User: The target is an ATP-binding membrane protein from Bacilli.

Target sequence: MILWINGAFGSGKTTCAKILEKKLPNAFLYDPEQVGFFIRDQLPKSLQQPDFQHHPEWREFNYRMLSKIATSFDGVIIVPMTLVDATYVDEIIGRLQRDGIDVRHLILEANRQTLVKRLNKRFEWFNSWGKAQIDRCQSAFESDIRAEKIITDHRSKQDVAQAVADRVGLTLSSK

Starting binder: MEITLEEFEKIMQNEEMMEFMNKHPGYMMHLMDQLMELLEEKDHEGAREVMMKILEMFQEYMSQ

A model of the two together, with the target as the first chain:
């Protein structure tokens, strides 16, 4: 099973993924961001994109790695990554599903006000840029991306991870 | 090299840093999201590593 944890800027995707990795008996945390920085470091600056997701190589390499791991690994592959482009979702998640791989795609959802409050606690002087990222992500999740949502408002990090596990039929340890 | 959160925040208020972030919105969104989570978890070593990555990318931008 591949468990793709999607969500807006500030939604807590990586924290949720780390809790799940720790509490599942056989899990692997896969980080698509590392492929992005590899591509950035191996391209001349004139060929770089503002987002590593715009590179076809980023989408293809992650598809191939996830396909390889899912074919041979009996555990849960946890993938925390924001995807807000429906074409990119199809090129990775959709393609894996068409190959017959069990891919569960969940969006960690919070009210805009909740995400803005989290941003303001850490970087109040920086929050206009952060609000723009939140708005861009949430707009895409409302109109472009079709996936199951897990409401995170008024839930602890542990309760969010438990809700994710329950939605996909996984049993967490008490660790 | 070690950087404090105060030193990082001072650099982040630089006008050229905002220009850099607006030109690299995908990379910066993922790094800043990661940094916020590490700080919330009190993972100071992990937070320092992300802050240093941001500053290295910014330094490279400024050298162009």

Model: All structures and binding outcomes here are computed predictions, not assay measurements.

User: Binder M12, Q13 and M18 cover the target's W125/F126/W129 patch, and L31 touches target F37. What's the verdict on M12→L + Q13→V + M18→W + L31→E?

Model: Unfavourable, with weaker predicted binding. W18 spans the aromatic patch, but E31 sits near target E33, suggesting charge repulsion.

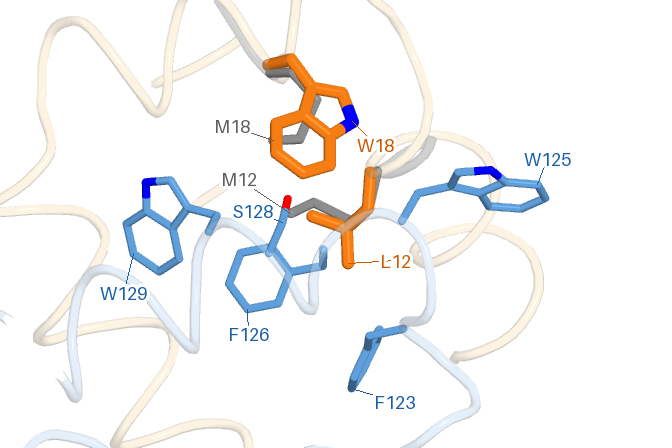
M18→W and M12→L near target F123, W125 and W129, with old side chains gray, new ones orange and target residues blue. Here and below, any dashes link polar atoms that lie close in one sampled model; the text counts only contacts that most of the models share.

User: How does E9→K + Q13→N + P25→L + M36→Y change affinity? On helix 3, M36 nestles against target F9, L119 and F123.

Model: The prediction is a drop. Y36 trades target F9 and L119 for G10, R118 and R122; flexible methionine may fit better.

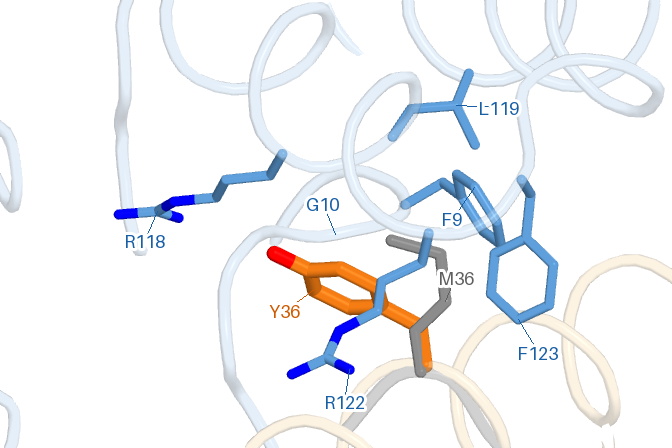
M36→Y among target F9, R118 and F123.

User: M12 touches target W125 and F126, while K23 grazes target P50. Tell me plainly whether M12→Q + K23→R helps or harms.

Model: Harms predicted binding. Q12 keeps only W125 and R23 stays peripheral, but these small changes offer no clear explanation.

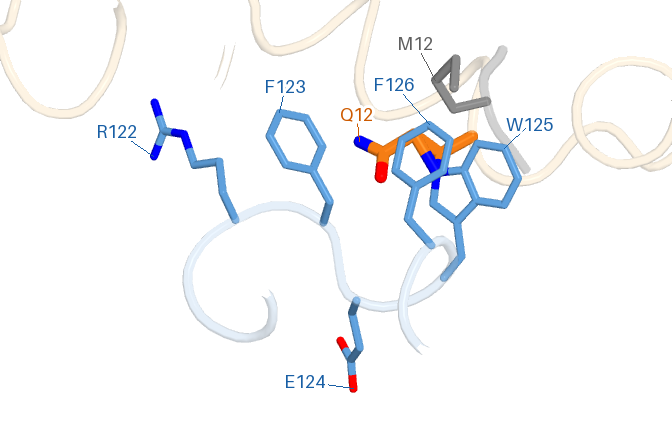
M12→Q beside target W125 and F126.

User: What's the verdict on D33→M + E60→K? D33 bonds to the target's G10 backbone and K13; E60 pairs with target R40.

Model: Very unfavourable: modelled binding is far weaker and the binder shifts. Both salt bridges and the backbone bond vanish, which K60 pairing with target D41 apparently cannot offset.

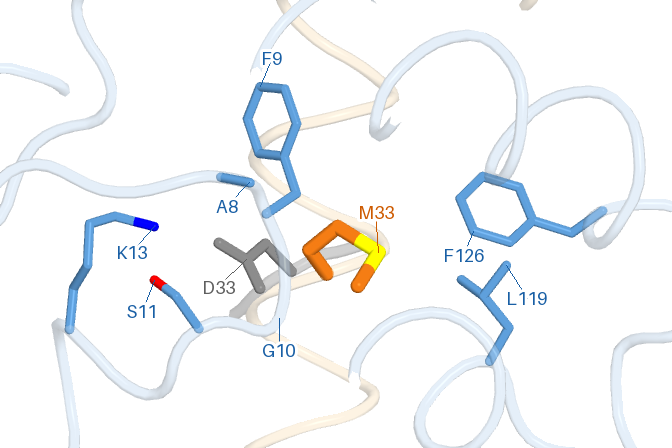
D33→M near target F9, G10 and K13.

User: How does D33→S + E40→D change affinity? The original acids pair with target K13 and K157, respectively.

Model: It is expected to fall. D40 switches to target R122, while short, uncharged S33 loses target G10 and K13, the likelier cost.

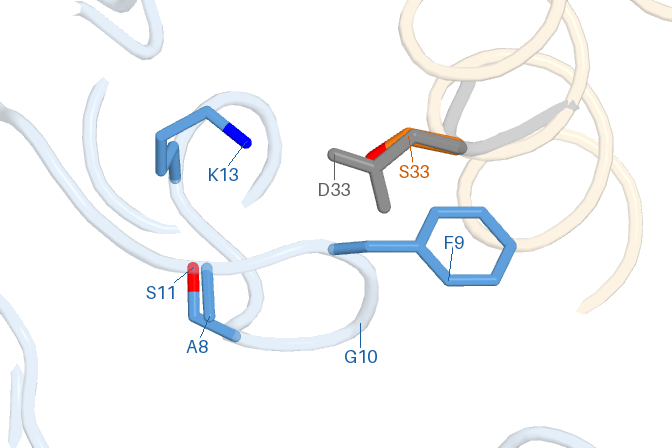
D33→S beside target G10 and K13.

User: Does E9→K + M18→Q + M29→Y + L39→K help or harm? M18 touches target F126 and W129; M29 lies against target F9 and T82.

Model: Harms, by prediction. Y29 adds hydrogen bonds to both its partners, but Q18 only brushes F126, so lost hydrophobic packing may outweigh them.

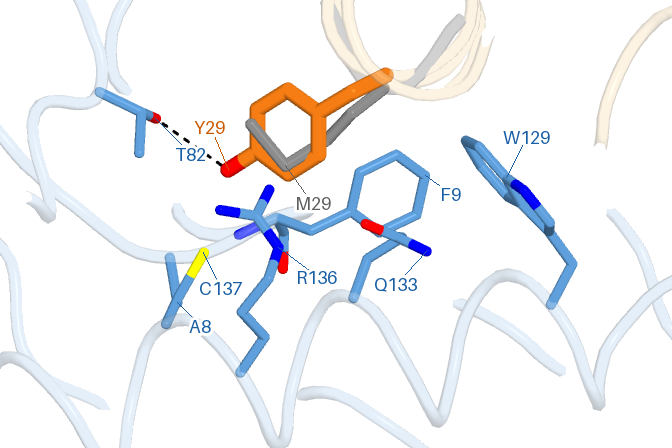
M29→Y among target F9, T82 and Q133.

User: What's the verdict on E9→L + D33→T + Q34→F + E37→D? Binder D33 and E37 grip the target's G10–T15 stretch.

Model: Strongly unfavourable for predicted binding. No reliable arrangement of the complex emerges, so contacts cannot explain it, though removing binder D33 is a suspect.

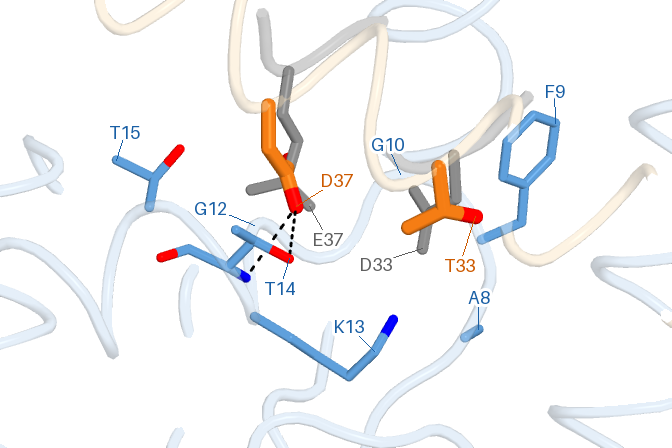
E37→D and D33→T with target G10, K13 and T14.

User: E9 touches target W125, and G26 makes a backbone hydrogen bond with target P50. How does E9→V + G26→N change affinity?

Model: It lowers computed affinity. V9 keeps its contact; N26 exchanges P50 for target D51 and R136. Binder Y27 and H30 each lose packing, perhaps because the added side chain nudges helix 3.

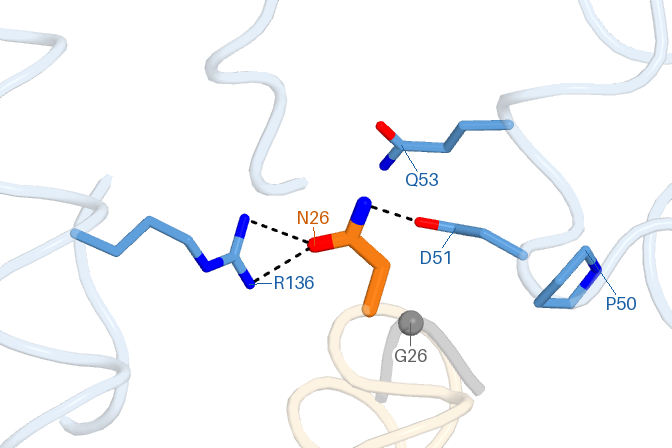
G26→N near target P50, D51 and R136.

User: Does H24→Y + E37→D help or harm? Loop residue H24 grazes target P50, and E37 bonds to the target's T14 and T15 backbone.

Model: Helps predicted binding, so this variant becomes the incumbent. Y24 rests on target Q49, while D37 keeps the backbone bonds and adds a salt bridge to target R118. Either mutation could be responsible.

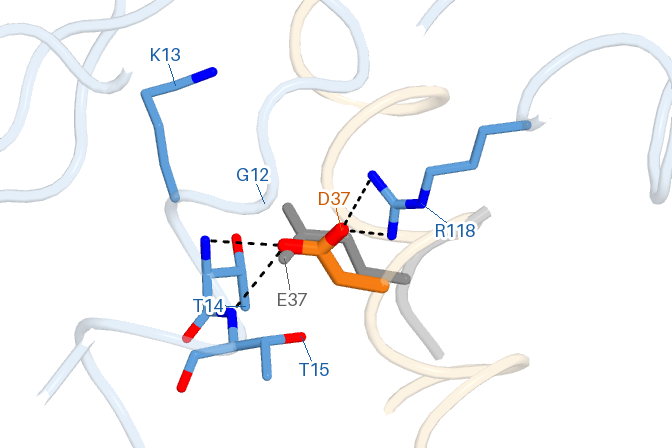
E37→D with target T14, T15 and R118.

User: What's the verdict on Y27→W + D33→L + L39→Q + D43→W? In that order, the incumbent's residues contact target F52, K13, F123 and K18, among others.

Model: Unfavourable, with far weaker modelled binding. W27 keeps its neighbours and W43 finds target F123, but Q39 disengages and both lysine salt bridges disappear. Leucine's inability to replace binder D33's polar bonds probably contributes.

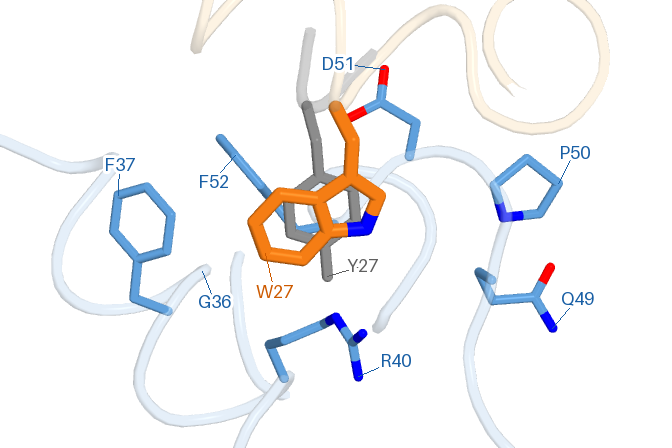
Y27→W among target F37, R40 and F52.

User: How does M12→V + H30→Y + D37→E + E40→D change affinity? H30 touches target F52 and M81, and both acids pair with target R118.

Model: Predicted affinity hardly moves, and the incumbent stays. Y30 bonds to target D31 and D40 to target R122, possibly offsetting the lost R118 bridges.

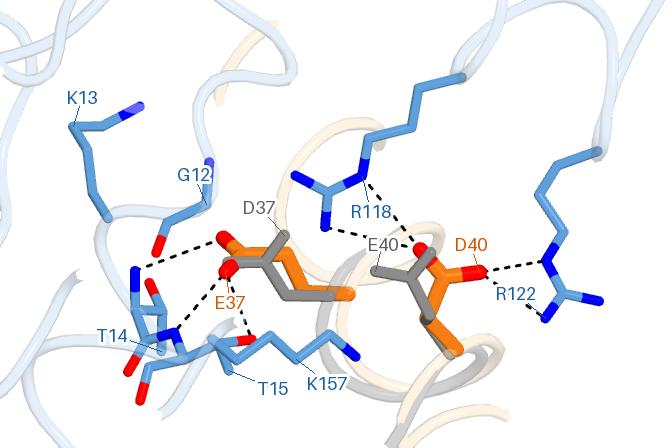
D37→E and E40→D near target T14, R118 and R122.

User: Does Y27→G + E40→R + D43→S + K53→M help or harm? Y27 sits among target F37, R40 and P50–F52; E40 pairs with target R118 and K157.

Model: Harms predicted binding greatly. Glycine gives up the ring's packing and may loosen the helix, while binder R40 brings positive charge to a basic patch.

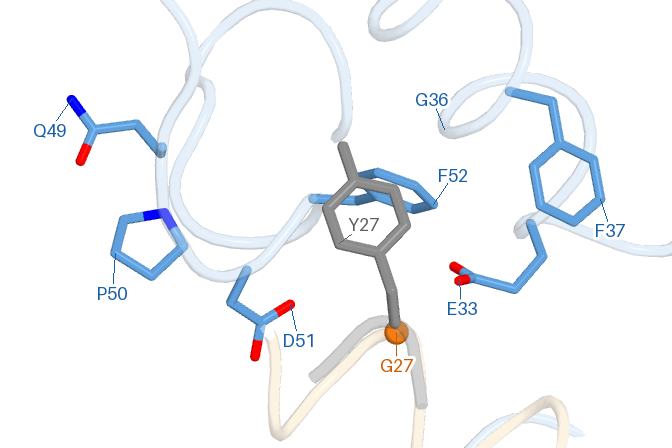
Y27→G beside target F37, P50 and F52.

User: N22 grazes target W129, and K53 leans on target F37. What's the verdict on N22→E + K53→R?

Model: Neutral. Computed binding is about unchanged, so neither is kept. R53 adds a salt bridge to target D41, perhaps too exposed to matter.

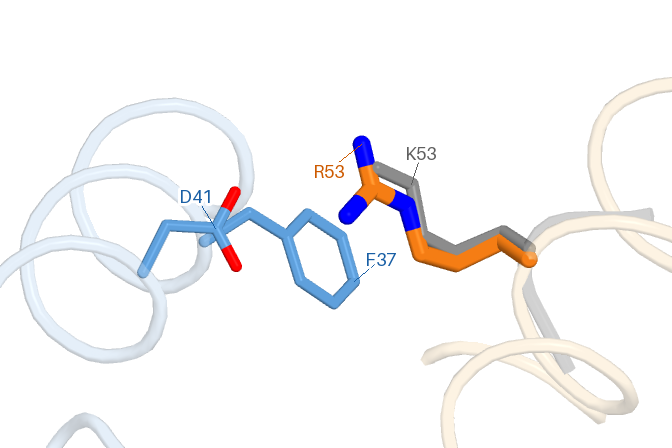
K53→R with target F37 and D41.

User: How does M12→S + M29→F + H30→Y + E40→D change affinity? M29 touches target F9, T82, Q133 and C137; H30 bonds to target Q53.

Model: It is expected to stay level, leaving the incumbent in place. F29 keeps the same partners and Y30 bonds to target D31 instead, suggesting both sites accommodate larger side chains.

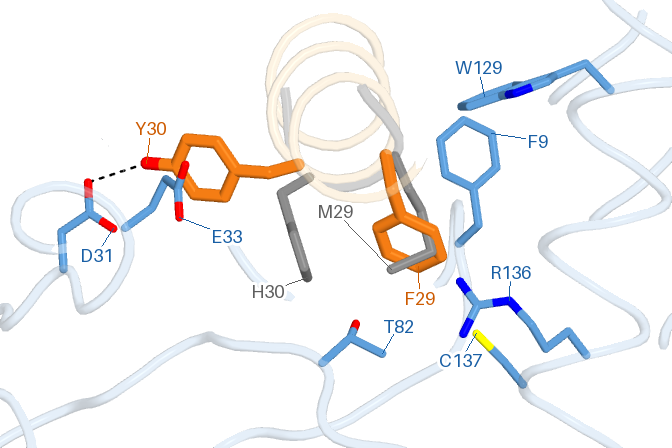
M29→F and H30→Y near target F9, D31 and T82.

User: Does M21→F + D33→L + L39→I + E40→V help or harm? M21 and L39 touch target aromatics, and the acids pair with target K13, R118 and K157.

Model: Harms severely, in the prediction. The binder cannot be placed with confidence, so blaming the lost charges is only an inference.

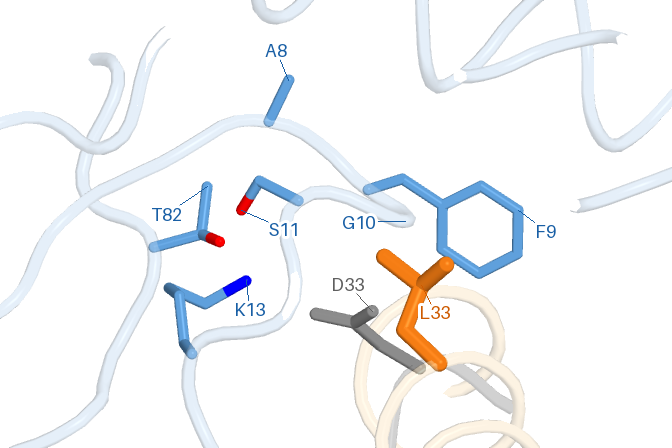
D33→L, laid onto the earlier design's pose, near target G10 and K13.

User: What's the verdict on just M21→F + L39→I? M21 touches target F126 and W129; L39 touches target R122 and F123.

Model: Neutral for predicted binding, and the incumbent stands. Both hydrophobic replacements retain those partners, which points to D33→L, E40→V or both as the previous variant's problem.

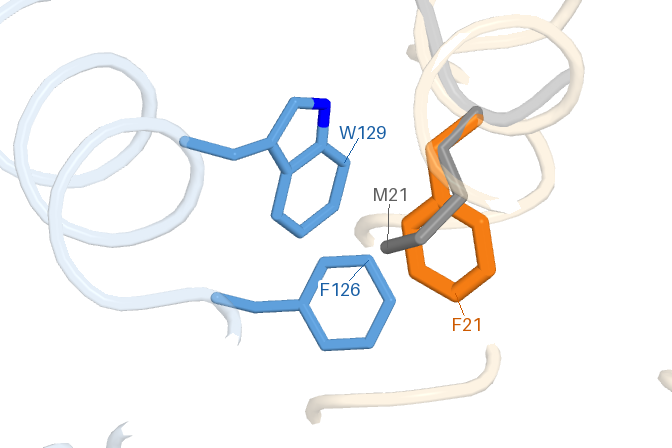
M21→F beside target F126 and W129.

User: How does P25→F + L35→N + M36→V + E40→Q change affinity? L35 and M36 share target F123, and E40 bridges target R118 and K157.

Model: Modelled affinity falls sharply. N35 loses contact, while V36 and Q40 touch only R118. Shedding hydrophobic cover and charge pairing together is the likely cause.

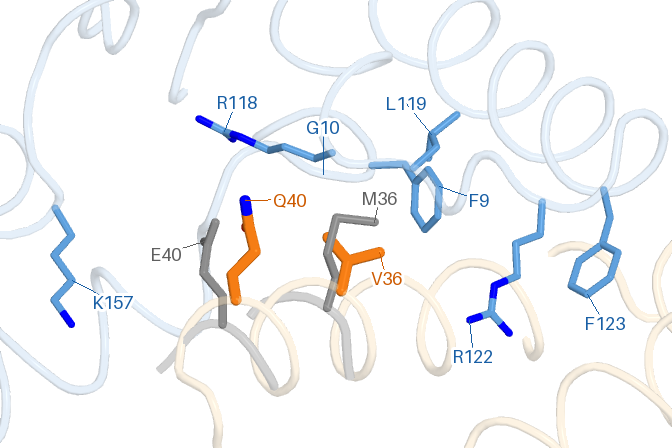
M36→V and E40→Q among target R118, F123 and K157.

User: Does M12→E + Y27→Q + H30→Y + D37→E help or harm? M12 touches target W125, and Y27 lies against target F37, R40 and F52.

Model: Harms expected binding. E12 disengages, and Q27 gains backbone bonds but loses target F37 and R40. The other two mutations appear in a neutral variant, making these losses the likelier explanation.

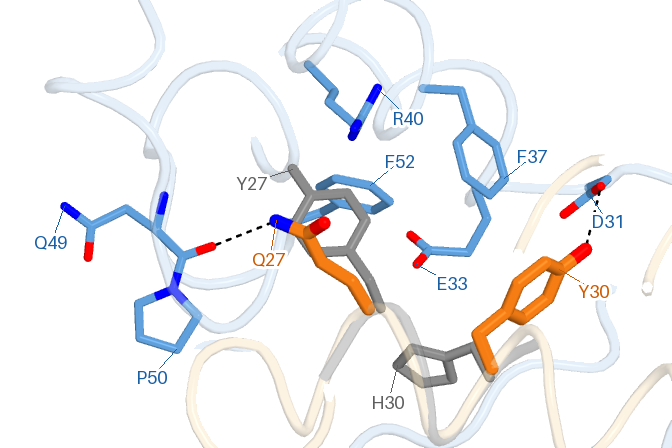
Y27→Q and H30→Y near target D31, F37 and F52.

User: What's the verdict on E9→Q + M12→S + N22→Y + Q34→K? E9 grazes target R122, M12 touches target W125, N22 brushes target W129, and Q34 bonds to target E33.

Model: Favourable: predicted binding improves, and all four are kept. Q9 hydrogen-bonds to the R122 backbone and S12 to W125. Y22 lies against W129 and bonds to target S128, while K34 pairs with target D31 and E33. Added packing and complementary charge plausibly help, though no mutation is isolated.

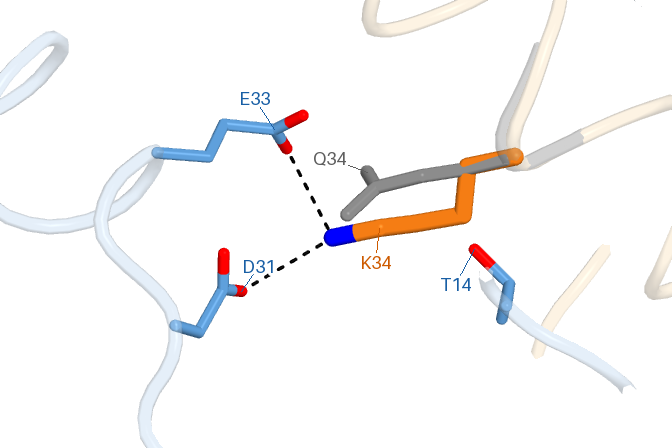
Q34→K with target D31 and E33.

User: Which design is best overall?

Model: That variant, predicted to bind far better than the start. It carries E9→Q + M12→S + N22→Y + H24→Y + Q34→K + E37→D.

Final sequence: MEITLEEFQKISQNEEMMEFMYKYPGYMMHLMDKLMDLLEEKDHEGAREVMMKILEMFQEYMSQ

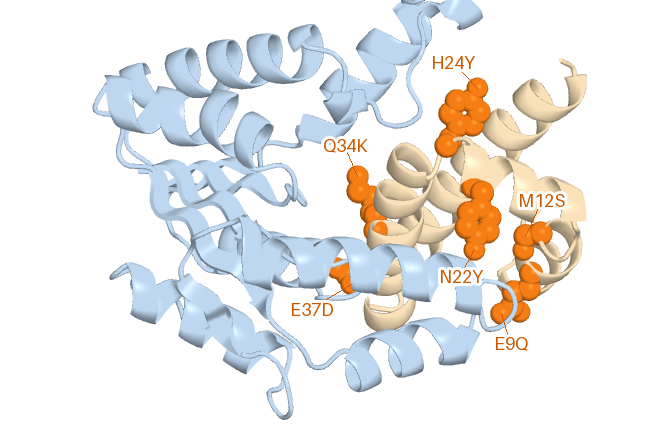
The final complex, target pale blue and binder pale orange, with side chains that differ from the start as orange spheres.

User: What does this target want from a binder?

Model: The predictions favor a helix 3 that matches the target's charges: aspartate at binder position 33 for target G10 and K13, an acid at 37 for the target's T14–T15 backbone, and another at 40 for nearby basic residues. Lysine at 34 suits target D31 and E33.

They also favor an aromatic at binder 27 against target F37 and F52, and hydrophobic side chains at 21, 29, 32, 35, 36 and 39 over target F9, F123, F126 and W129. Tyrosines at 22 and 24 may extend that coverage.

Because mutations come in groups, individual effects remain inferred. Still, every variant replacing binder D33 has weaker predicted binding. The predictions also discourage losing the ring at 27, the packing at 35 and 36 or the acid at 40, and adding an acid at 31 or a side chain at 26.